The starting design was a nanobody of 125 residues, directed against a bacterial DUF4160 domain-containing protein. It sat across a helical stretch of the target and reached into the neighbouring loops. Nothing here was measured: the structures and the outcomes are all predictions.

The target sequence: MPTISMFYGIIIRMYCAPSEHEPPHIHAYYQEHKAILDIRKGELIAGNLPRKQLRLVLAWMEIHRDELLANWELAQRGETPFKIEPLK

The starting nanobody: QVQLVESGGGSVQAGGSLRLSCVASGDDVRIAMMGWFRQAPGKEREGVAALNIRLGSTYYADSVKGRFTVSLDNAKNTVYLQMNSLKPEDTALYYCAAFVLYRTPSGGTTIPIYWGQGTQVTVSA

Computed backbone of the complex, before any changes:
């Protein structure tokens, strides 16, 4: 599962295999926390993050939704997602 | 539908430069991103560089960072890949790709990928 971005101690990863039953999603890691977030809806699917880090990830996802959806399309075809600019 | 036509490939010696072009055409098409991918013989296709059309942000594979530059000419619907300091490892078939915003009849959004036919880049030692 390649890392596609990192910012403020948060690691963002995307699963690179076909998944016909799951909505487009990313994995976020912060310290011992891990979360799965829906790209289209911009909301938590599973797991948790502290409130501050969750807000940062959601804001980053809103800015880069098109890139995340494009990366999801690549990942579903077995191609490596490209890196996305960190939240600044 | 979008059509992509690559050009600018060729043969150069190591340390040389090439500039690839990709012209996108199509009626009523909203392109979200464009990029360059490459495939060397016996290897899987890999992303090289990409550009977000709306934001102007660029993305590069680590292996080409600092040597390649992706850019856009909006007036010509053309994306470029300037390749400098070329190495034999850069030898590959280079494809232009377009990530097109498509709203489904049910109201969802997808971003299908359209590929060009590819242009060969060969870098000799």
């Amino acid at each position: 599962m390649p890392t596609i971005s990192m910012f403020y101690g948060i690691i963002i990863r995307m699963y690179c295999a076909p998944s016909e039953h799951e909505p487009p999603h990313i994995h976020a890691y912060y310290q011992e926390h891990k979360a799965i977030l829906d790209i289209r809806k911009g909301e938590l699917i599973a797991g948790n993050l502290p409130r501050k880090q969750l807000r940062l990830v959601l804001a980053w996802m809103e800015i880069h939704r098109d890139e995340l959806l494009a990366n999801w399309e690549l990942a579903q075809r077995g191609e490596t997602p490209f890196k996305i600019e960190p939240l600044k | 539908q979008v059509q992509l036509v690559e050009s600018g490939g060729g043969s150069v010696q190591a340390g040389g430069s090439l500039r690839l072009s990709c012209v996108a055409s199509g009626d009523d098409v909203r392109i979200a991103m464009m990029g360059w991918f490459r495939q060397a013989p016996g290897k899987e296709r890999e992303g090289v560089a990409a550009l977000n059309i709306r934001l102007g942000s660029t993305y590069y594979a680590d292996s080409v960072k600092g040597r390649f530059t992706v850019s856009l000419d909006n007036a010509k619907n053309t994306v470029y890949l300037q390749m400098n300091s070329l190495k034999p490892e850069d030898t590959a078939l280079y494809y232009c790709a377009a990530f097109v915003l498509y709203r489904t009849p049910s109201g969802g959004t997808t971003i299908p990928i359209y590929w060009g036919q590819g242009t060969q880049v060969t870098v000799s030692a």

Numbering runs sequentially along each chain, without an antibody scheme. The binder's CDR3 lay along the target's D66, L69, A70, E73 and L74, and made a backbone hydrogen bond to its loop residue R40. CDR1 touched the target's D66 and E67, while CDR2 met E67 and the loop around F82. From the framework, F37 rested on the target's L74 and R45 formed a salt bridge with its E79. Every substitution was made in the binder, and each mutant was compared with its parent, the best design up to that point.

Consider first S57R with F99I. In CDR2, S57 only grazed the target's E85, while F99 in CDR3 packed against its A70 and L74. Relative to the parent, predicted affinity was lowered. No reliable pose emerged, so there were no new contacts to read. Isoleucine may have covered that hydrophobic patch less well than a flat ring, though the arginine could also have been responsible.

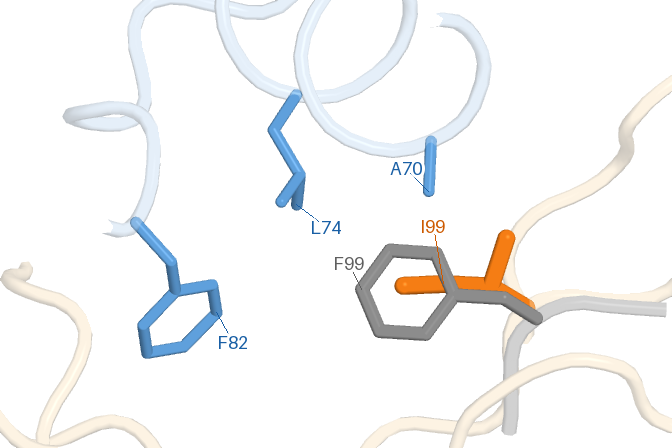
F99I beside the target's A70, L74 and F82, with the old side chain in gray, the new one in orange and target residues in blue. The close-ups each come from a single predicted structure, whose polar contacts are dashed; the description keeps to bonds found in a majority of the models.

Next came I113M, at a CDR3 residue that lay against the target's E73 and L74. Our model suggested that recognition was essentially unaffected. Methionine kept L74 and exchanged E73 for R77, apparently an even trade between hydrophobic side chains. The parent was retained.

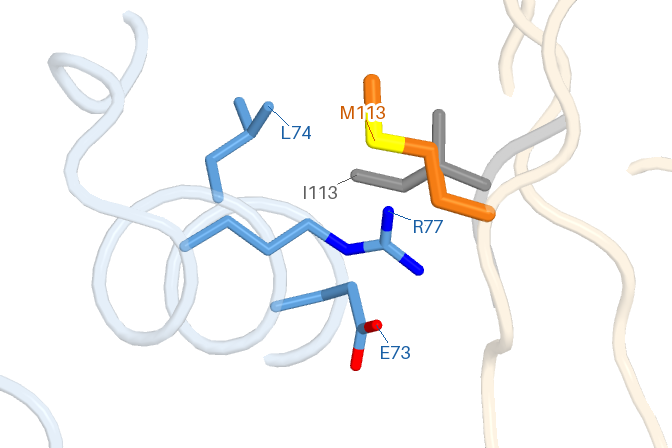
I113M with the target's E73, L74 and R77.

G108L and T109P changed adjacent CDR3 residues. G108 had no steady contact, and T109 made the backbone hydrogen bond to the target's R40. This mutant was predicted to be strongly affinity-enhancing, and it became the parent. The leucine packed on the target's R40 and K41, while the proline kept the hydrogen bond and packed on R40 and L69. Arginine and lysine have long hydrocarbon stems that suit nonpolar neighbours, and replacing glycine and adding proline may both have stiffened the loop. Neither substitution was tested alone.

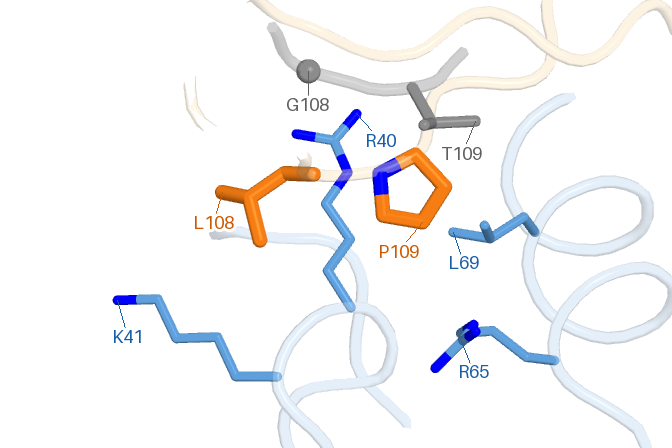
G108L and T109P with the target's R40, K41, R65 and L69.

Now take F99L, which by itself replaced the ring lying on the target's A70 and L74. Predicted affinity fell sharply, and the binder had no dependable pose. Leucine is also hydrophobic, so the size and flat shape of phenylalanine probably mattered.

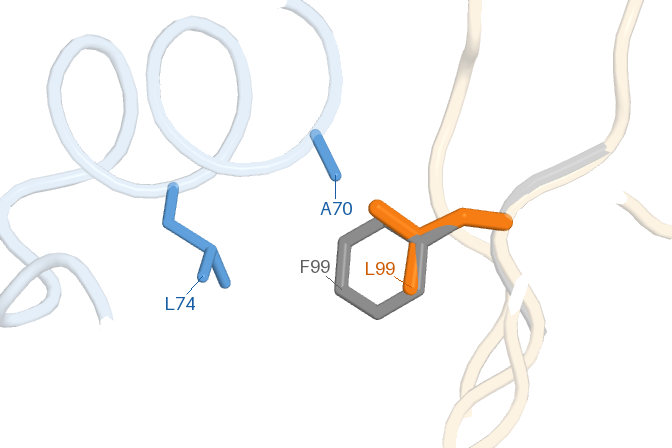
F99L with the target's A70 and L74.

The next mutant combined Y59I and L108F. In CDR2, Y59 hydrogen-bonded to the target's E67 and packed on E67, F82 and K83, while L108 leaned on R40 and K41. The model suggested that the pair hindered recognition. I59 kept E67 and F82 but lost the hydrogen bond and K83, and F108 touched only R40. Either loss of contact could have contributed.

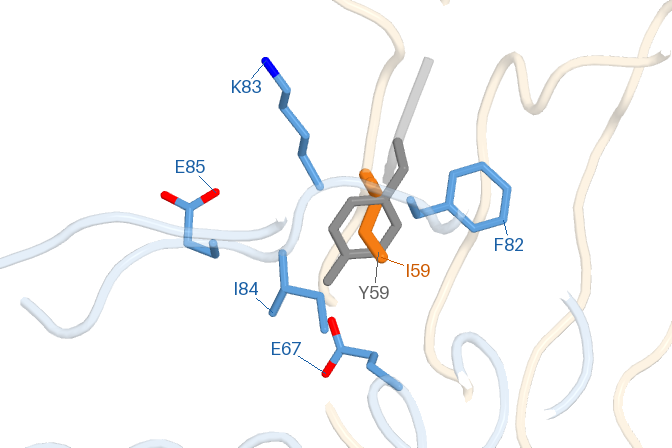
Y59I with the target's E67, F82, K83, I84 and E85.

N52K replaced a CDR2 asparagine that hydrogen-bonded to the target's E67. It came out as affinity-lowering in the prediction. Yet the lysine packed on E67 and formed a salt bridge with it. Elsewhere, the binder's I111 and W115 gained contacts with the target's A70 and L74, while its A32 left D66. Accommodating the longer side chain may have shifted the binder at a cost the salt bridge did not repay.

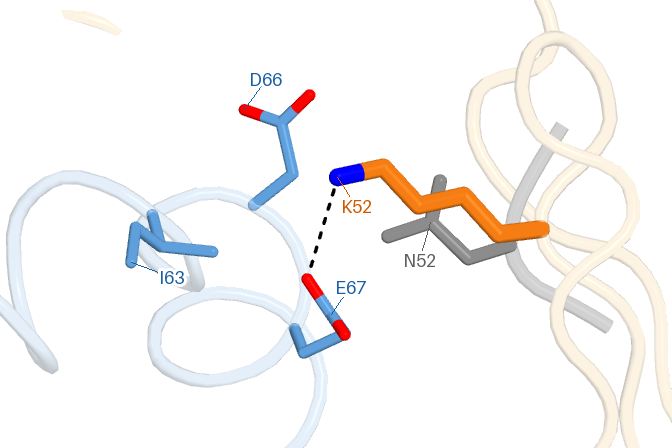
N52K with the target's I63, D66 and E67.

Consider S57R again, this time with F99Y. S57 barely reached the target's E67, and F99 still covered its A70 and L74. Computed affinity was lower than the parent's. R57 made a salt bridge with the target's E67, hydrogen-bonded to the backbone of I63 and packed on H64. Y99, however, lost L74, and the binder's A32 and Y59 lost D66 and K83. A hydroxyl may be unwelcome on that hydrophobic patch, although the arginine's effect could not be separated.

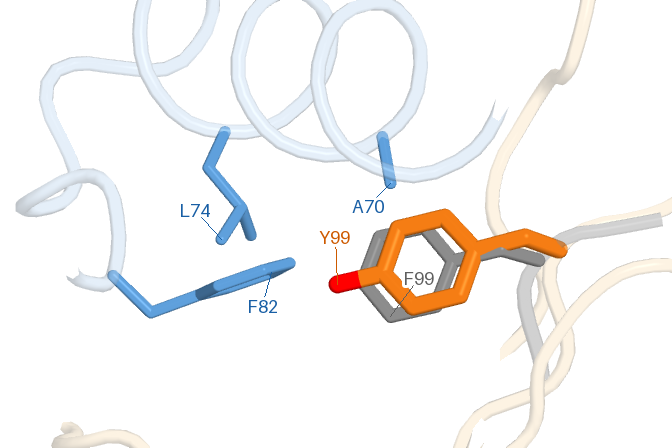
F99Y with the target's A70, L74 and F82.

T110W enlarged a CDR3 residue that only brushed the target's R40. The model suggested no real effect on recognition, and the parent stayed. Even tryptophan merely skimmed R40 and L69, so this side chain probably pointed largely away from the interface.

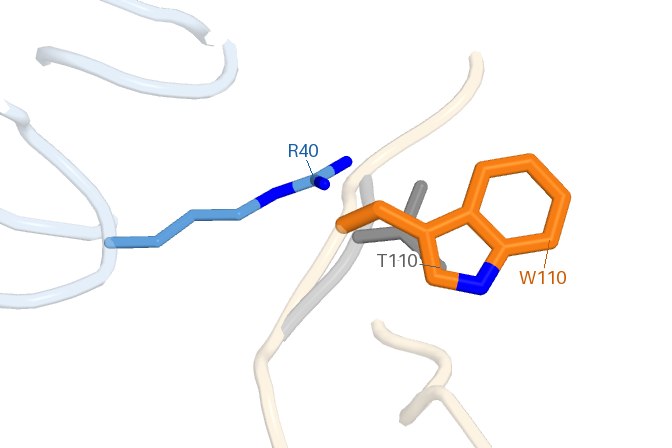
T110W near the target's R40.

N52S returned to the asparagine bonded to the target's E67. This substitution was predicted to be affinity-enhancing, and it was carried forward. Serine gave up the hydrogen bond and hardly touched E67, so the contacts did not explain the gain. Together with the lysine result, it suggested a tight spot where a small residue fitted more easily.

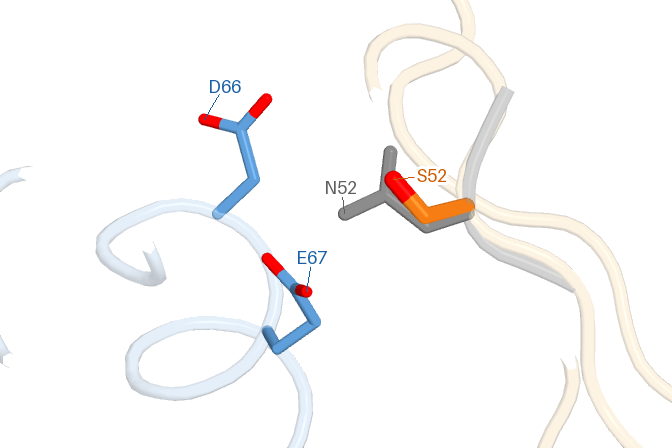
N52S with the target's D66 and E67.

Take Y59D with I113Y. Y59 hydrogen-bonded to the target's E67 and spread over E67, F82, K83 and I84, while I113 now rested on R77. Predicted affinity dropped far below the parent's, and no trustworthy pose was found. Aspartate removed a broad ring and would have put negative charge near E67, a plausible cause, though the bulkier tyrosine at 113 may have shared the blame.

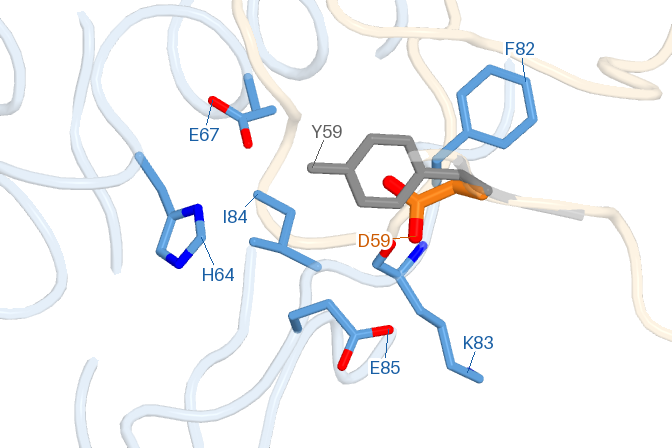
Y59D, overlaid on the parent's pose, with the target's H64, E67, F82, K83, I84 and E85.

M34W in CDR1 and T104D in CDR3 changed residues that had no steady contact with the target. The model suggested that together they enhanced recognition, and this mutant became the parent. D104 formed a salt bridge with the target's R40, while W34 stayed out of contact. The binder's S52 and L55 settled on the target's E67 and I63, and its Y59 let go of E67. The charge pairing was an appealing explanation, but the tryptophan could have helped by reshaping the binder.

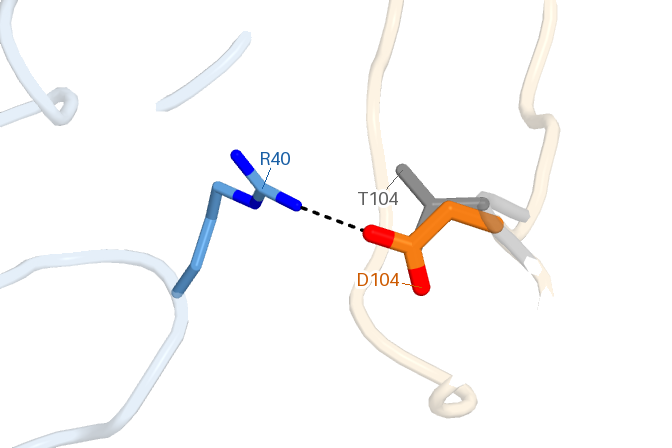
T104D with the target's R40.

I111W altered the CDR3 isoleucine packed on the target's D66 and L69. It was predicted to be strongly affinity-lowering. Tryptophan kept both contacts and added A70, but the binder's A32 lost D66. The large ring may have wedged the surfaces apart, so touching more of the target brought no benefit.

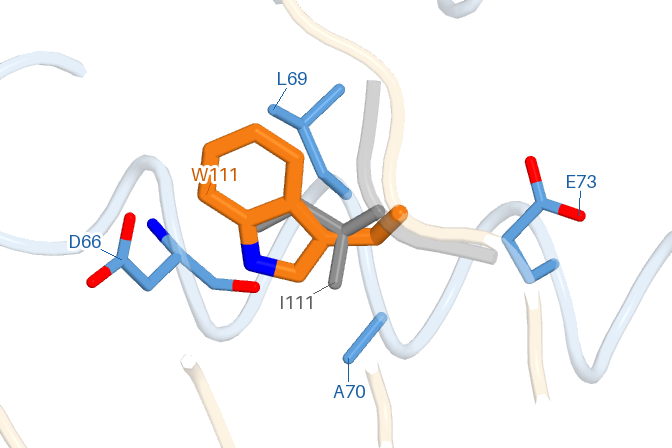
I111W with the target's D66, L69, A70 and E73.

Now consider A32G with F99L. A32 in CDR1 sat against the target's D66, and F99 against its A70 and L74. Predicted affinity was greatly reduced. Glycine scarcely reached D66, and leucine held only A70. Neighbouring contacts rearranged, with the binder's M33 gaining the target's F82 while F37 and A50 lost it. F99L had already been costly alone, so the glycine's share was unclear.

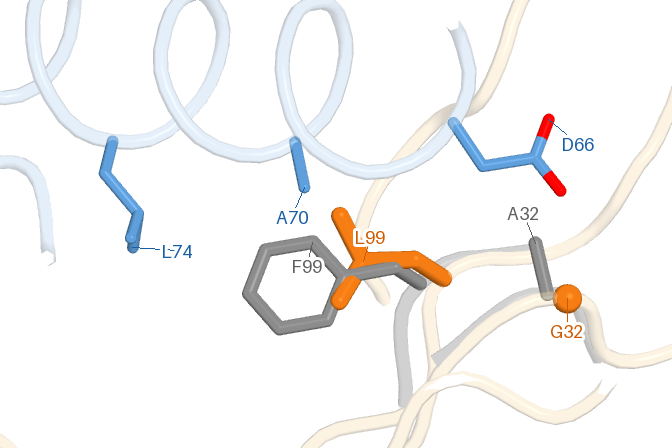
A32G and F99L with the target's D66, A70 and L74.

S52Y was paired with L108D. S52 packed on the target's E67, and L108 on its R40 and K41. The model suggested that recognition was severely hindered. Y52 still touched E67, but the binder's M33 was displaced from it. D108 lost K41 and made no salt bridge, and the one between the binder's D104 and the target's R40 disappeared. Crowding at 52 and the loss of nonpolar packing at 108 were both plausible causes.

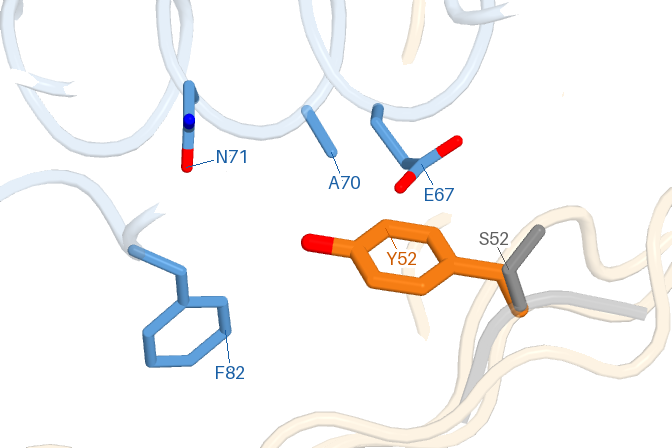
S52Y with the target's E67, A70, N71 and F82.

Another mutant carried S52W and I113E, at residues resting on the target's E67 and R77, respectively. It was computed to be strongly affinity-lowering. W52 spread over E67, A70 and F82, while the binder's M33, L55 and Y59 lost E67, I63 and K83. E113 formed a salt bridge with R77 but also came close to the target's E73. That repulsion may have offset the attraction, and bulk at 52 again seemed to disturb its neighbours.

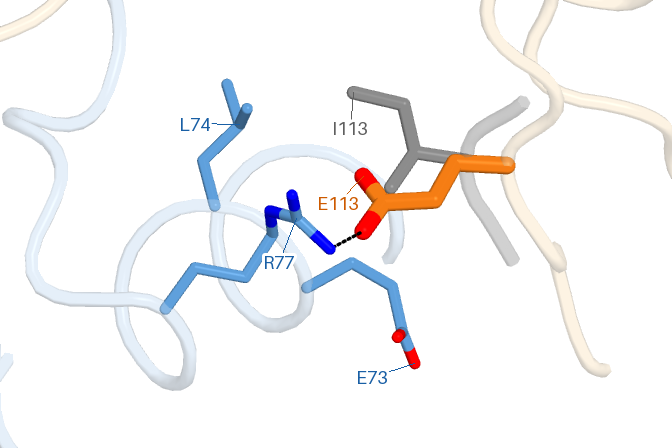
I113E with the target's E73, L74 and R77.

Consider R54E with D104S. In CDR2, R54 had a salt bridge with the target's D66 and a hydrogen bond to the backbone of I63, while D104 paired with R40. Relative to the parent, predicted affinity was lowered. E54 placed a negative charge beside D66, and S104 had no steady contact. Both salt bridges were gone, which probably explained the decline, though their separate worth was unknown.

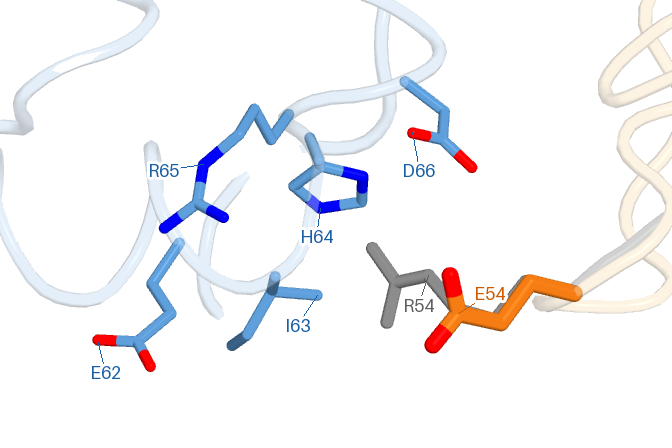
R54E with the target's E62, I63, H64, R65 and D66.

L108I and I111G changed the leucine on the target's R40 and K41 and the isoleucine on its D66 and L69. Our model suggested that they greatly hindered recognition. I108 only grazed R40, and G111 only grazed E73. The binder's D104 lost its salt bridge and P109 left L69, while Y59 regained E67 but lost F82. Much of CDR3 seemed to have loosened, perhaps because glycine left a gap and isoleucine branched too close to the backbone.

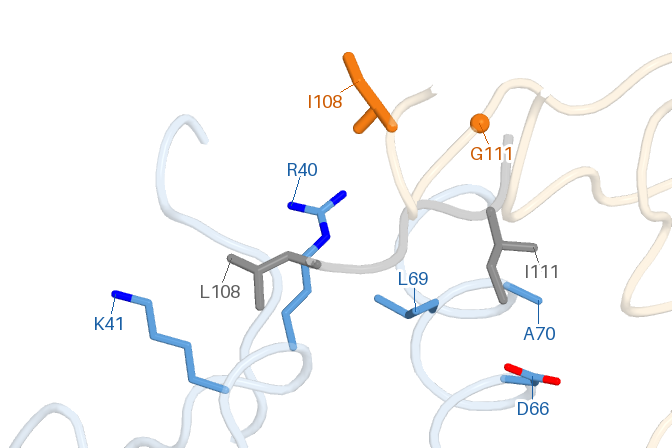
L108I and I111G with the target's R40, K41, D66, L69 and A70.

P109R came with P112L, both in CDR3. P109 packed on the target's R40 and L69, and P112 lightly touched its E73. The mutant was predicted to be affinity-preserving, and the parent was kept. R109 packed on the target's R65 and formed a salt bridge with D66, while L112 made no steady contact. The binder's I111, I113 and W115 also gained packing on A70 or L74. These new interactions may have balanced what the prolines had provided.

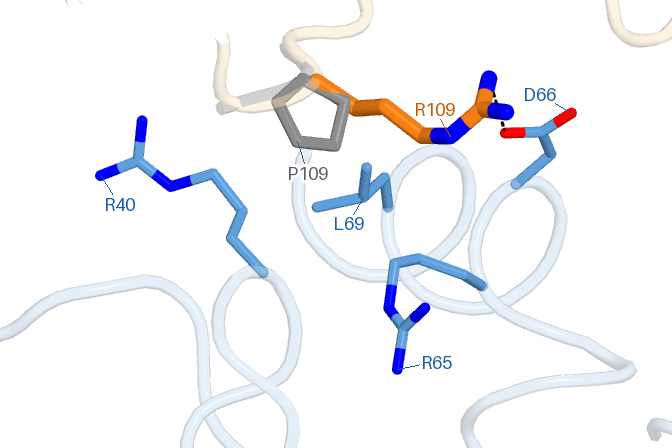
P109R with the target's R40, R65, D66 and L69.

Take M33R, at a CDR1 methionine lying against the target's E67 and A70. Predicted affinity fell steeply, and no convincing pose remained. Despite the acidic residues nearby, this position probably needed nonpolar packing and could not bury a large charged group.

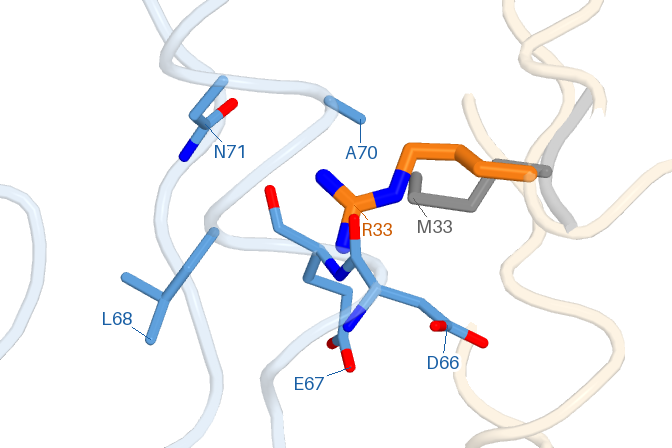
M33R, overlaid on the parent's pose, with the target's D66, E67, L68, A70 and N71.

The best design overall carried M34W, N52S, T104D, G108L and T109P. It was predicted to bind far better than the starting nanobody, with a confidently modelled interface.

Its sequence: QVQLVESGGGSVQAGGSLRLSCVASGDDVRIAMWGWFRQAPGKEREGVAALSIRLGSTYYADSVKGRFTVSLDNAKNTVYLQMNSLKPEDTALYYCAAFVLYRDPSGLPTIPIYWGQGTQVTVSA

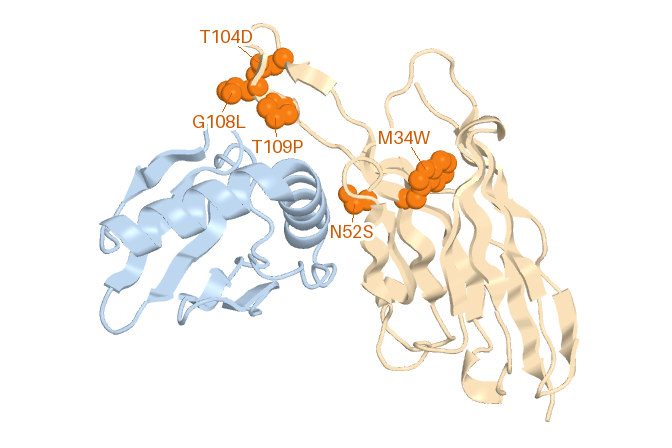
The whole final complex, with the target in pale blue, the binder in pale orange and the side chains that differ from the start as orange spheres.

So what did this target want? Along its helical face, the predictions favored closely fitted hydrophobic side chains from the binder: phenylalanine at 99 over A70 and L74, methionine at 33 against E67 and A70, and isoleucine at 111 on D66 and L69. They favored a small serine at binder position 52 and, less certainly, tyrosine at 59 on the target's F82 and K83. At the target's R40 and K41, they favored leucine at 108 with proline at 109, although arginine at 109 was tolerated alongside P112L. Around the edges, the preferred design paired the binder's R54, D104 and R45 with the target's D66, R40 and E79. Binder position 110 accepted tryptophan and 113 accepted methionine, neither with a predicted gain.

The predictions argued against replacing the binder's F99, burying a charge at 33, or adding bulk at 52 or 111. On the evidence of paired substitutions, they also discouraged glycine at 111 and acidic side chains facing the target's D66, E67 or E73. A new salt bridge was not enough for a predicted gain when the packing around it suffered.